The target is the bacterial immunity protein Imm1.

Target sequence: MVIDTWENGQYKEIWVYSEETDDDERAMCGLINGDWGWLNYYNEECDAGLSSRNPNYTGTDDETMNFIINGELDPYPLSCVLPAEQVMKALEYFEKYHKLPTFITWHDDNFA

Starting nanobody, numbered sequentially along the chain: EVQLVESGGGLVQPGGSLRLSCAASGFSIGGANMYWVRQAPGKGLEWVSEIRRYVGTTKYPDSVKGRFTISRDNAKNTLYLQMNSLRPEDTAVYYCAKAGYRGGIDDIKYRGQGTLVTVSS

Every structure and binding outcome here is a computed prediction, with nothing measured in an experiment.

Does the swap D107N, in the binder's CDR3, improve binding to the target?

Prediction: No, it is roughly neutral. D107 sits near the like charge of target E45, whereas the uncharged asparagine only grazes that residue. The backbone of binder R102 also gains a hydrogen bond to target N70. The repulsion apparently costs little, and the starting nanobody remains the working design.

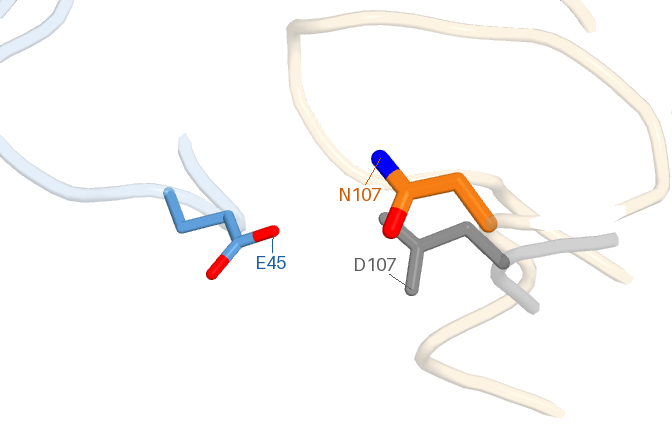
D107N beside target E45, with the old side chain in gray, the new one in orange and the target in blue. Throughout, dashed lines are the polar contacts of just the one model drawn; the text follows the consensus of the predictions, so the two can differ.

True or false: compared with the working design, does N33W in CDR1 change binding very little?

Prediction: True. N33 has no steady partner, while tryptophan rests against target I69. Elsewhere, contacts shift in both directions, with binder Y54 meeting target S51 but leaving P77. These rearrangements may offset the new hydrophobic contact, and the swap is set aside.

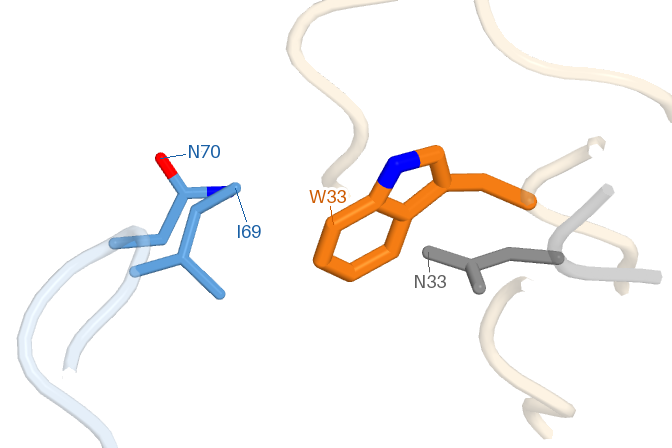
N33W with target I69 and N70.

Where does a candidate with S28M in CDR1 and G100T in CDR3 land relative to the working design?

Prediction: Below it. Methionine lies against target H107, D109, F111 and A112, but gives up serine's hydrogen bonds to the backbone of F111 and A112. Threonine makes fuller contact with target E45 than glycine does. Either the lost hydroxyl or a less flexible CDR3 could be responsible, and neither swap is kept.

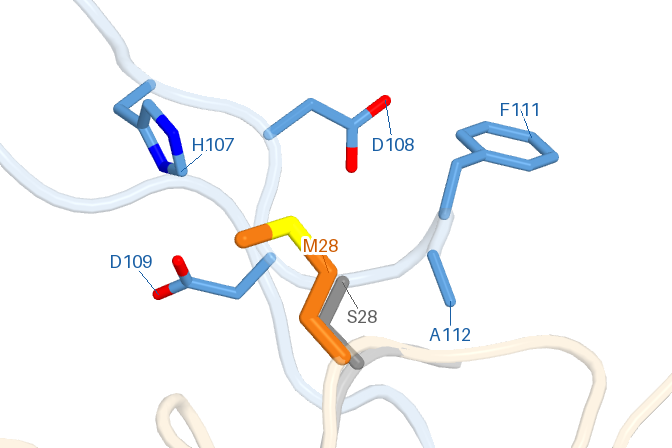
S28M among target H107, D109, F111 and A112.

Does Y54F in CDR2 hurt the nanobody's binding?

Prediction: No, binding is essentially unchanged. Removing the hydroxyl removes hydrogen bonds to target S51 and D109, but the ring still nestles against W38, Y76 and P77. This suggests that the ring's fit matters more than its polar tip. The working design keeps tyrosine.

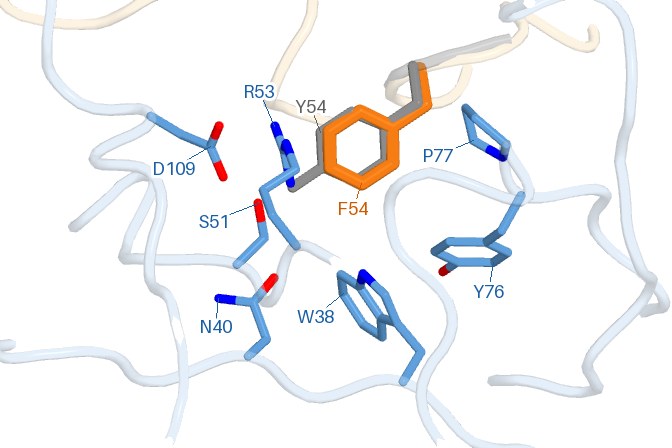
Y54F with target W38, S51, Y76, P77 and D109.

Would Y101R in CDR3 be likely to compromise the binder's hold on the target?

Prediction: Unlikely; the hold probably stays the same. Arginine loses tyrosine's contact with target E44, but still lies along W15, Y17, A27, Y42 and E45 and keeps the hydrogen bonds to the backbone of E25 and E45. Its long chain and flat, cationic end plausibly suit this aromatic surface as well as a ring does. Y101 stays.

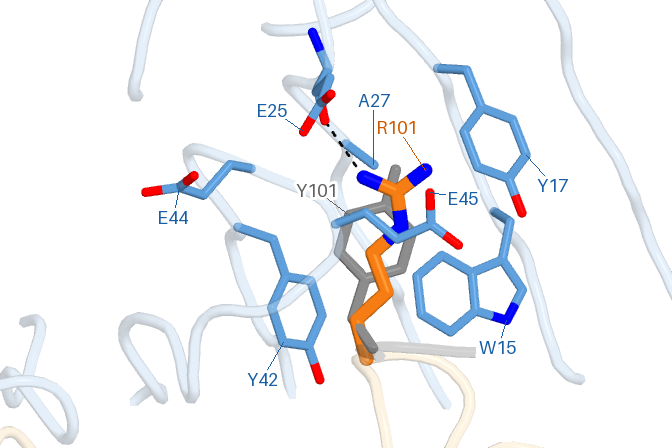
Y101R with target W15, Y17, E25, Y42 and E45.

Does the candidate with A99P in CDR3 bind less well than the working design?

Prediction: No, it binds better. Alanine has no steady target contact and proline only brushes target C46, so direct contact explains little. Elsewhere, binder R53 gains a hydrogen bond to the backbone of target A48, and binder S28 changes partners. Proline restricts the backbone and may hold CDR3 in a useful shape. A99P joins the working design.

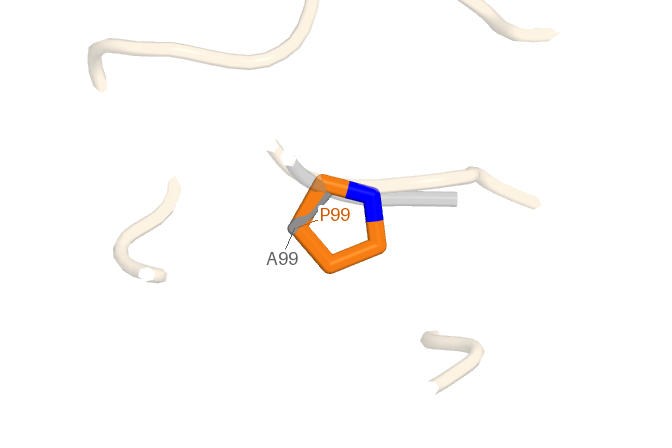
A99P, with no target residue near enough to be drawn.

Does K109I in CDR3 improve binding to the target?

Prediction: No, it makes binding worse. Both side chains touch target C46, but binder K59 loses contact with target E72, and binder R102 loses a hydrogen bond to target N70. Lysine's positive charge may suit the acidic loop around target E45 better than a branched hydrocarbon does. K109 is retained.

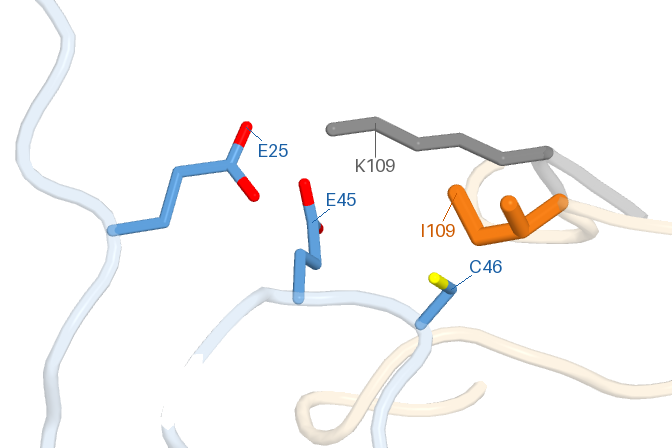
K109I near target E25, E45 and C46.

True or false: do the CDR3 swaps P99L and Y101H together change binding very little?

Prediction: False; binding deteriorates. Leucine, like proline, hardly reaches target C46. Histidine keeps contact with target W15, Y42 and E45 and adds C46, but loses Y17, A27 and the hydrogen bond to the E25 backbone. The shorter ring, the loss of proline's rigidity or both may be at fault. Neither swap is carried forward.

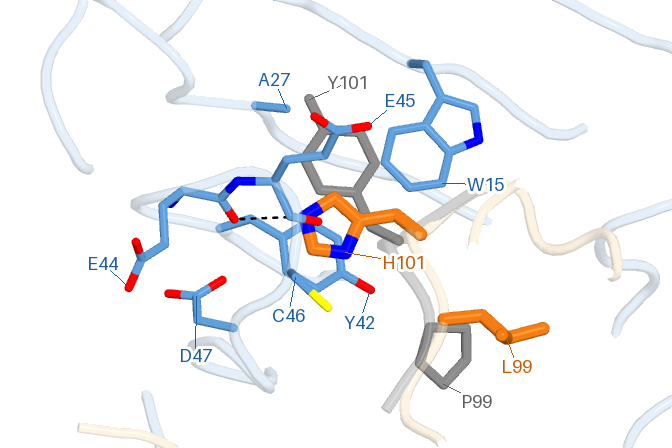
P99L and Y101H with target W15, A27, Y42, E45 and C46.

Where does a candidate with A32V and N33W, both in CDR1, land relative to the working design?

Prediction: Above it. Valine settles against target A48, which alanine only skims, and tryptophan reaches target I69 and N70, where asparagine has no steady contact. Since N33W alone is neutral in the starting design, the gain may come from valine filling a small gap or from the pair acting together. Valine is not tested alone, and P99 is now present too. Both swaps join A99P in the working design.

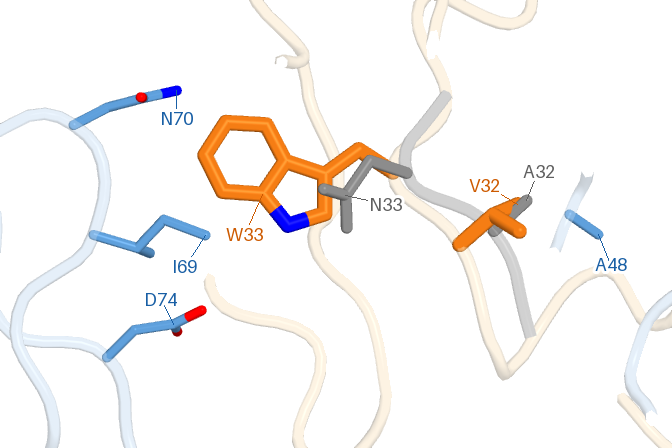
A32V and N33W with target A48, I69, N70 and D74.

Does T57S in CDR2 hurt the nanobody's binding?

Prediction: No, binding is about the same. Threonine and serine each offer a hydroxyl, and each forms a hydrogen bond with target D74. Threonine's extra methyl group seems to contribute little. The working design is unchanged.

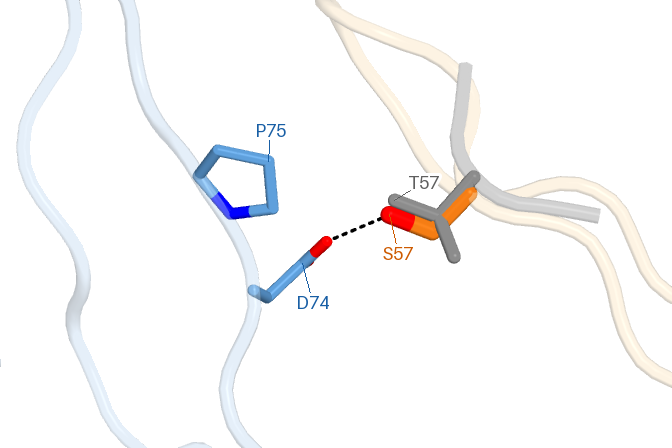
T57S beside target D74 and P75.

Would R53P in CDR2 be likely to compromise the binder's hold?

Prediction: Yes, and severely. In the working design, binder R53 lies against target W38 and Y76 and donates hydrogen bonds to Y42 and Y76. Proline makes no lasting contact at all. It probably leaves this aromatic site empty and may also distort the loop, so arginine stays.

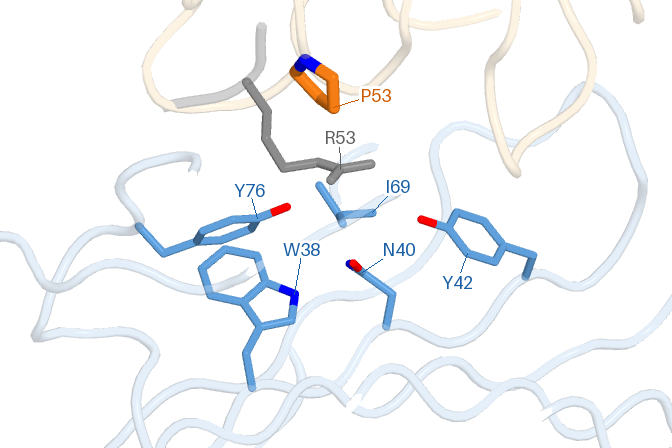
R53P with target W38, N40, Y42 and Y76.

Does the candidate with R52G in CDR2 bind less well than the working design?

Prediction: Yes, less well. R52 touches target E72 and D74 and forms a salt bridge with E72, while glycine engages neither. Neighboring binder residues 53 to 55 pick up contacts, but these apparently cannot replace a positive side chain on this acidic strand. R52 is kept.

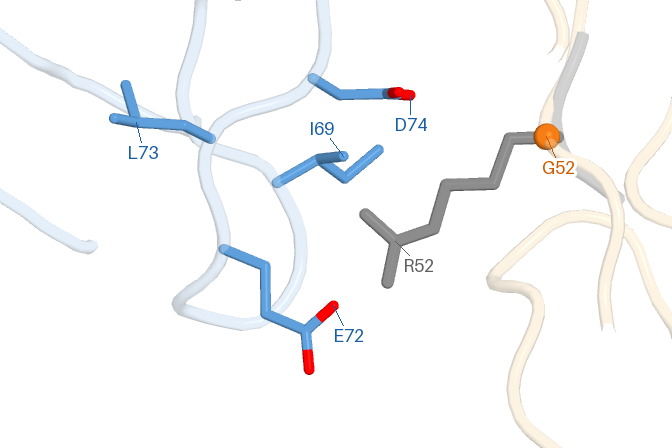
R52G with target I69, E72, L73 and D74.

Do F27V in CDR1 and Y110E in CDR3 together improve binding?

Prediction: No, they make binding worse. Binder position 27 trades contact with target N110 for contact with A48. At binder position 110, tyrosine rests on target C46, whereas glutamate scarcely meets it and brings negative charge toward an acidic loop. The loss of either ring, or the added charge, could explain the result. Both swaps are dropped.

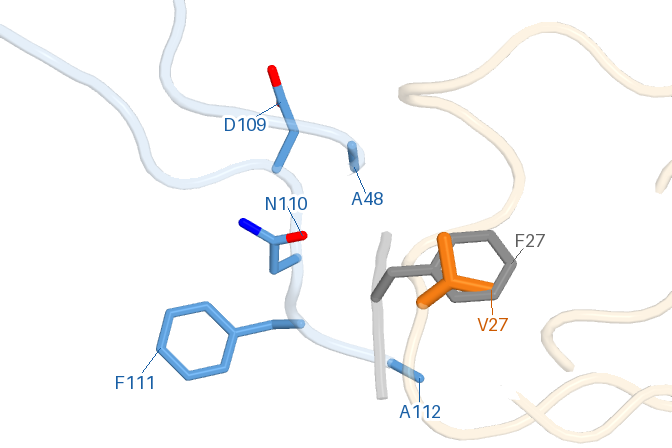
F27V with target A48, D109, N110 and F111.

True or false: do R52H in CDR2 and K98N in CDR3 together leave binding much as it is?

Prediction: False; binding deteriorates sharply. Histidine touches target D74 and forms a hydrogen bond with Y76, but the salt bridge to E72 is gone. Asparagine touches target C46 without lysine's hydrogen bonds to the backbone of C46 and D47. Both swaps shorten a side chain and remove positive charge facing an acidic target, which is a plausible cause, although their shares cannot be separated. Neither is kept.

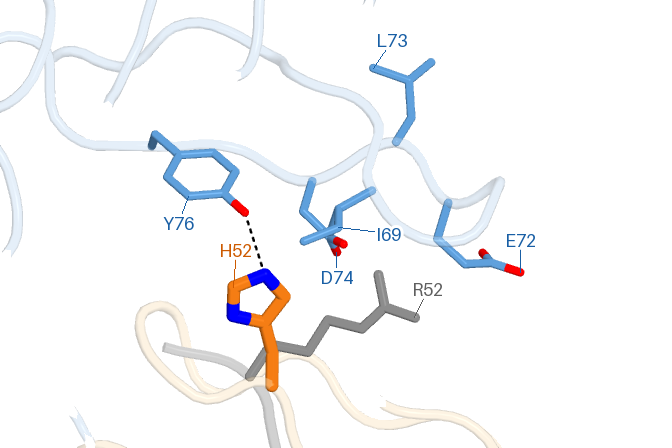
R52H with target E72, D74 and Y76.

Where does the candidate with Y54W in CDR2 land relative to the working design?

Prediction: Far below it. Tyrosine fits against target W38, Y76, P77 and C80 and forms a hydrogen bond with S51. Tryptophan touches S51, Y76 and D109, losing that bond and the rest of the hydrophobic patch. Given that phenylalanine is tolerated in the starting design, the larger ring is a likelier problem than the missing hydroxyl. Y54 stays.

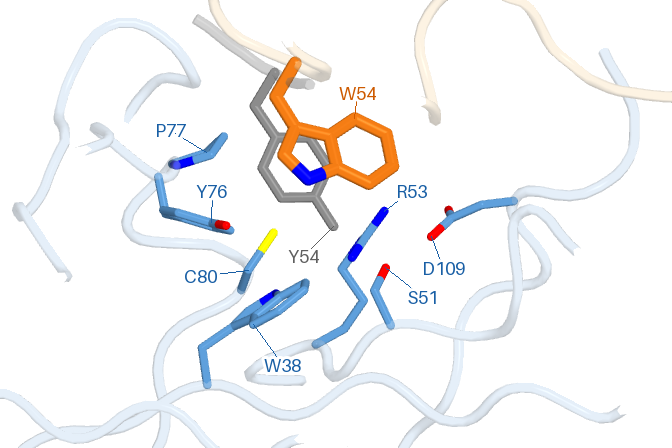
Y54W among target W38, S51, Y76, P77, C80 and D109.

Does R53F in CDR2 hurt the nanobody's binding?

Prediction: Yes, it hurts binding greatly. Phenylalanine still meets target W38 and Y76, but cannot supply arginine's hydrogen bonds to Y42 and Y76. Together with R53P, this suggests that filling the site is not enough, and that arginine's charged, hydrogen-bonding tip matters. R53 is retained.

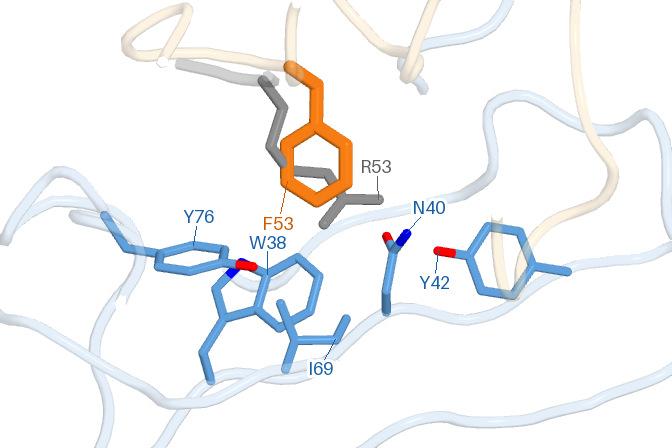
R53F with target W38, N40, Y42 and Y76.

Would G103Q in CDR3 be likely to compromise the binder's hold?

Prediction: Unlikely; the hold would probably tighten. Glycine only grazes target N70, while glutamine forms a hydrogen bond with target Y42. Binder R53 gives up its own bond to Y42, but the backbone of binder Y101 gains one, and binder R52 adds a salt bridge to target D74. Although some other hydrogen bonds are lost, the reorganized polar network seems the better fit. G103Q enters the working design.

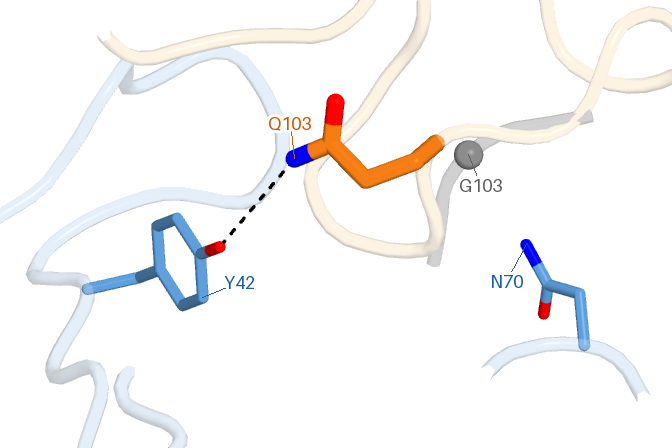
G103Q with target Y42 and N70.

Does a candidate with Y54F in CDR2 and G104P in CDR3 bind less well than the working design?

Prediction: Yes, less well. Phenylalanine keeps the ring contacts with target W38, Y76 and P77 but loses the hydrogen bond to S51. Proline, like glycine, only brushes target N70, yet nearby binder R102 loses its salt bridge to target D4 and its contact with W15. Because Y54F alone is neutral in the starting design, suspicion falls on proline reshaping CDR3, though the changed background leaves room for doubt. Neither swap is kept.

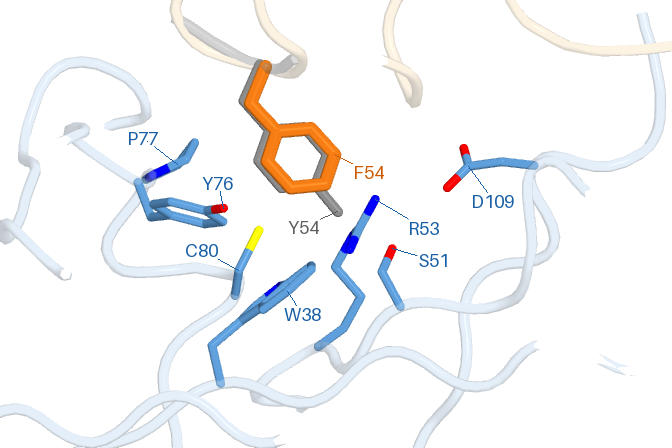
Y54F with target W38, S51, Y76 and P77.

Does V32W in CDR1 improve binding to the target?

Prediction: No, it makes binding much worse. Tryptophan keeps valine's contact with target A48 and extends to Y42 and D47. Meanwhile, target D74 loses both its salt bridge with binder R52 and its hydrogen bond with binder T57. The bulky ring probably overfills the space and displaces CDR2, so valine stays.

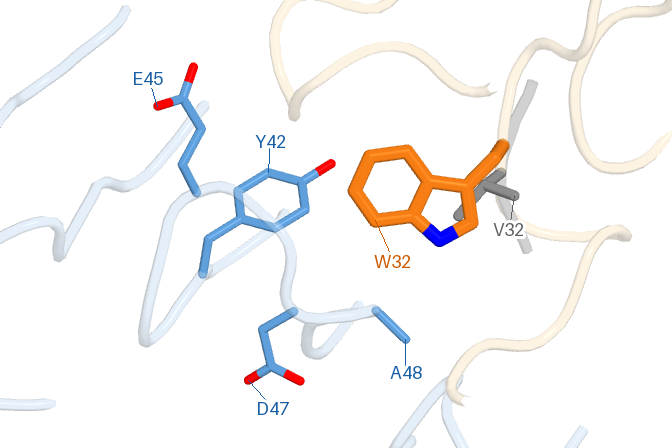
V32W with target Y42, E45, D47 and A48.

The best design overall carries A32V, N33W, A99P and G103Q. It is predicted to bind far better than the starting nanobody, and its interface is modelled with confidence.

Final sequence: EVQLVESGGGLVQPGGSLRLSCAASGFSIGGVWMYWVRQAPGKGLEWVSEIRRYVGTTKYPDSVKGRFTISRDNAKNTLYLQMNSLRPEDTAVYYCAKPGYRQGIDDIKYRGQGTLVTVSS

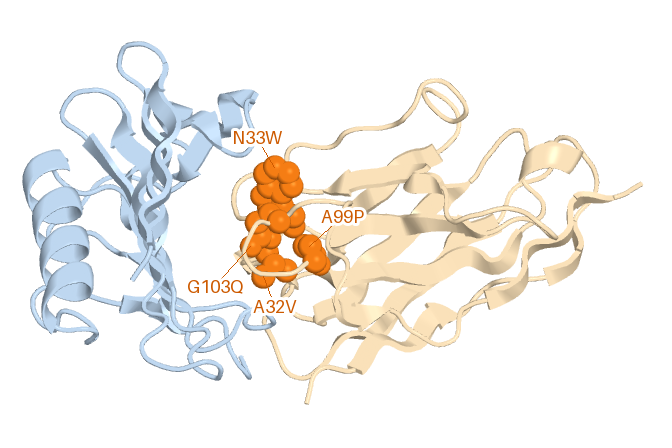
The final complex, with the target in pale blue, the binder in pale orange and the side chains that differ from the start as orange spheres.

The predictions favor a binder that meets Imm1's aromatic patches with closely fitting side chains and its acidic stretches with positive charge. CDR2 is especially demanding. It needs arginine at 53, to lie against target W38 while donating hydrogen bonds, and a ring the size of tyrosine or phenylalanine at 54, against target W38, Y76 and P77. Arginine is preferred at 52, facing target E72 and D74, while either threonine or serine serves at 57.

In CDR3, the predictions favor proline at 99, a far-reaching tyrosine or arginine at 101 across target W15, Y17 and Y42, glutamine at 103 bonded to target Y42, and lysine at 109 near target E45. In CDR1, they favor a modest valine at 32, against target A48, paired with tryptophan at 33, against target I69. Binder F27, S28, K98, G100, G104 and Y110 also look worth keeping, although the evidence comes only from paired swaps.

The changes to avoid are tryptophan at binder positions 32 or 54, proline or a nonpolar ring at 53, and loss of positive charge at 52 or 109. A larger side chain can touch more of this target and still lower predicted binding, so each new contact should be weighed against what the rest of the interface gives up.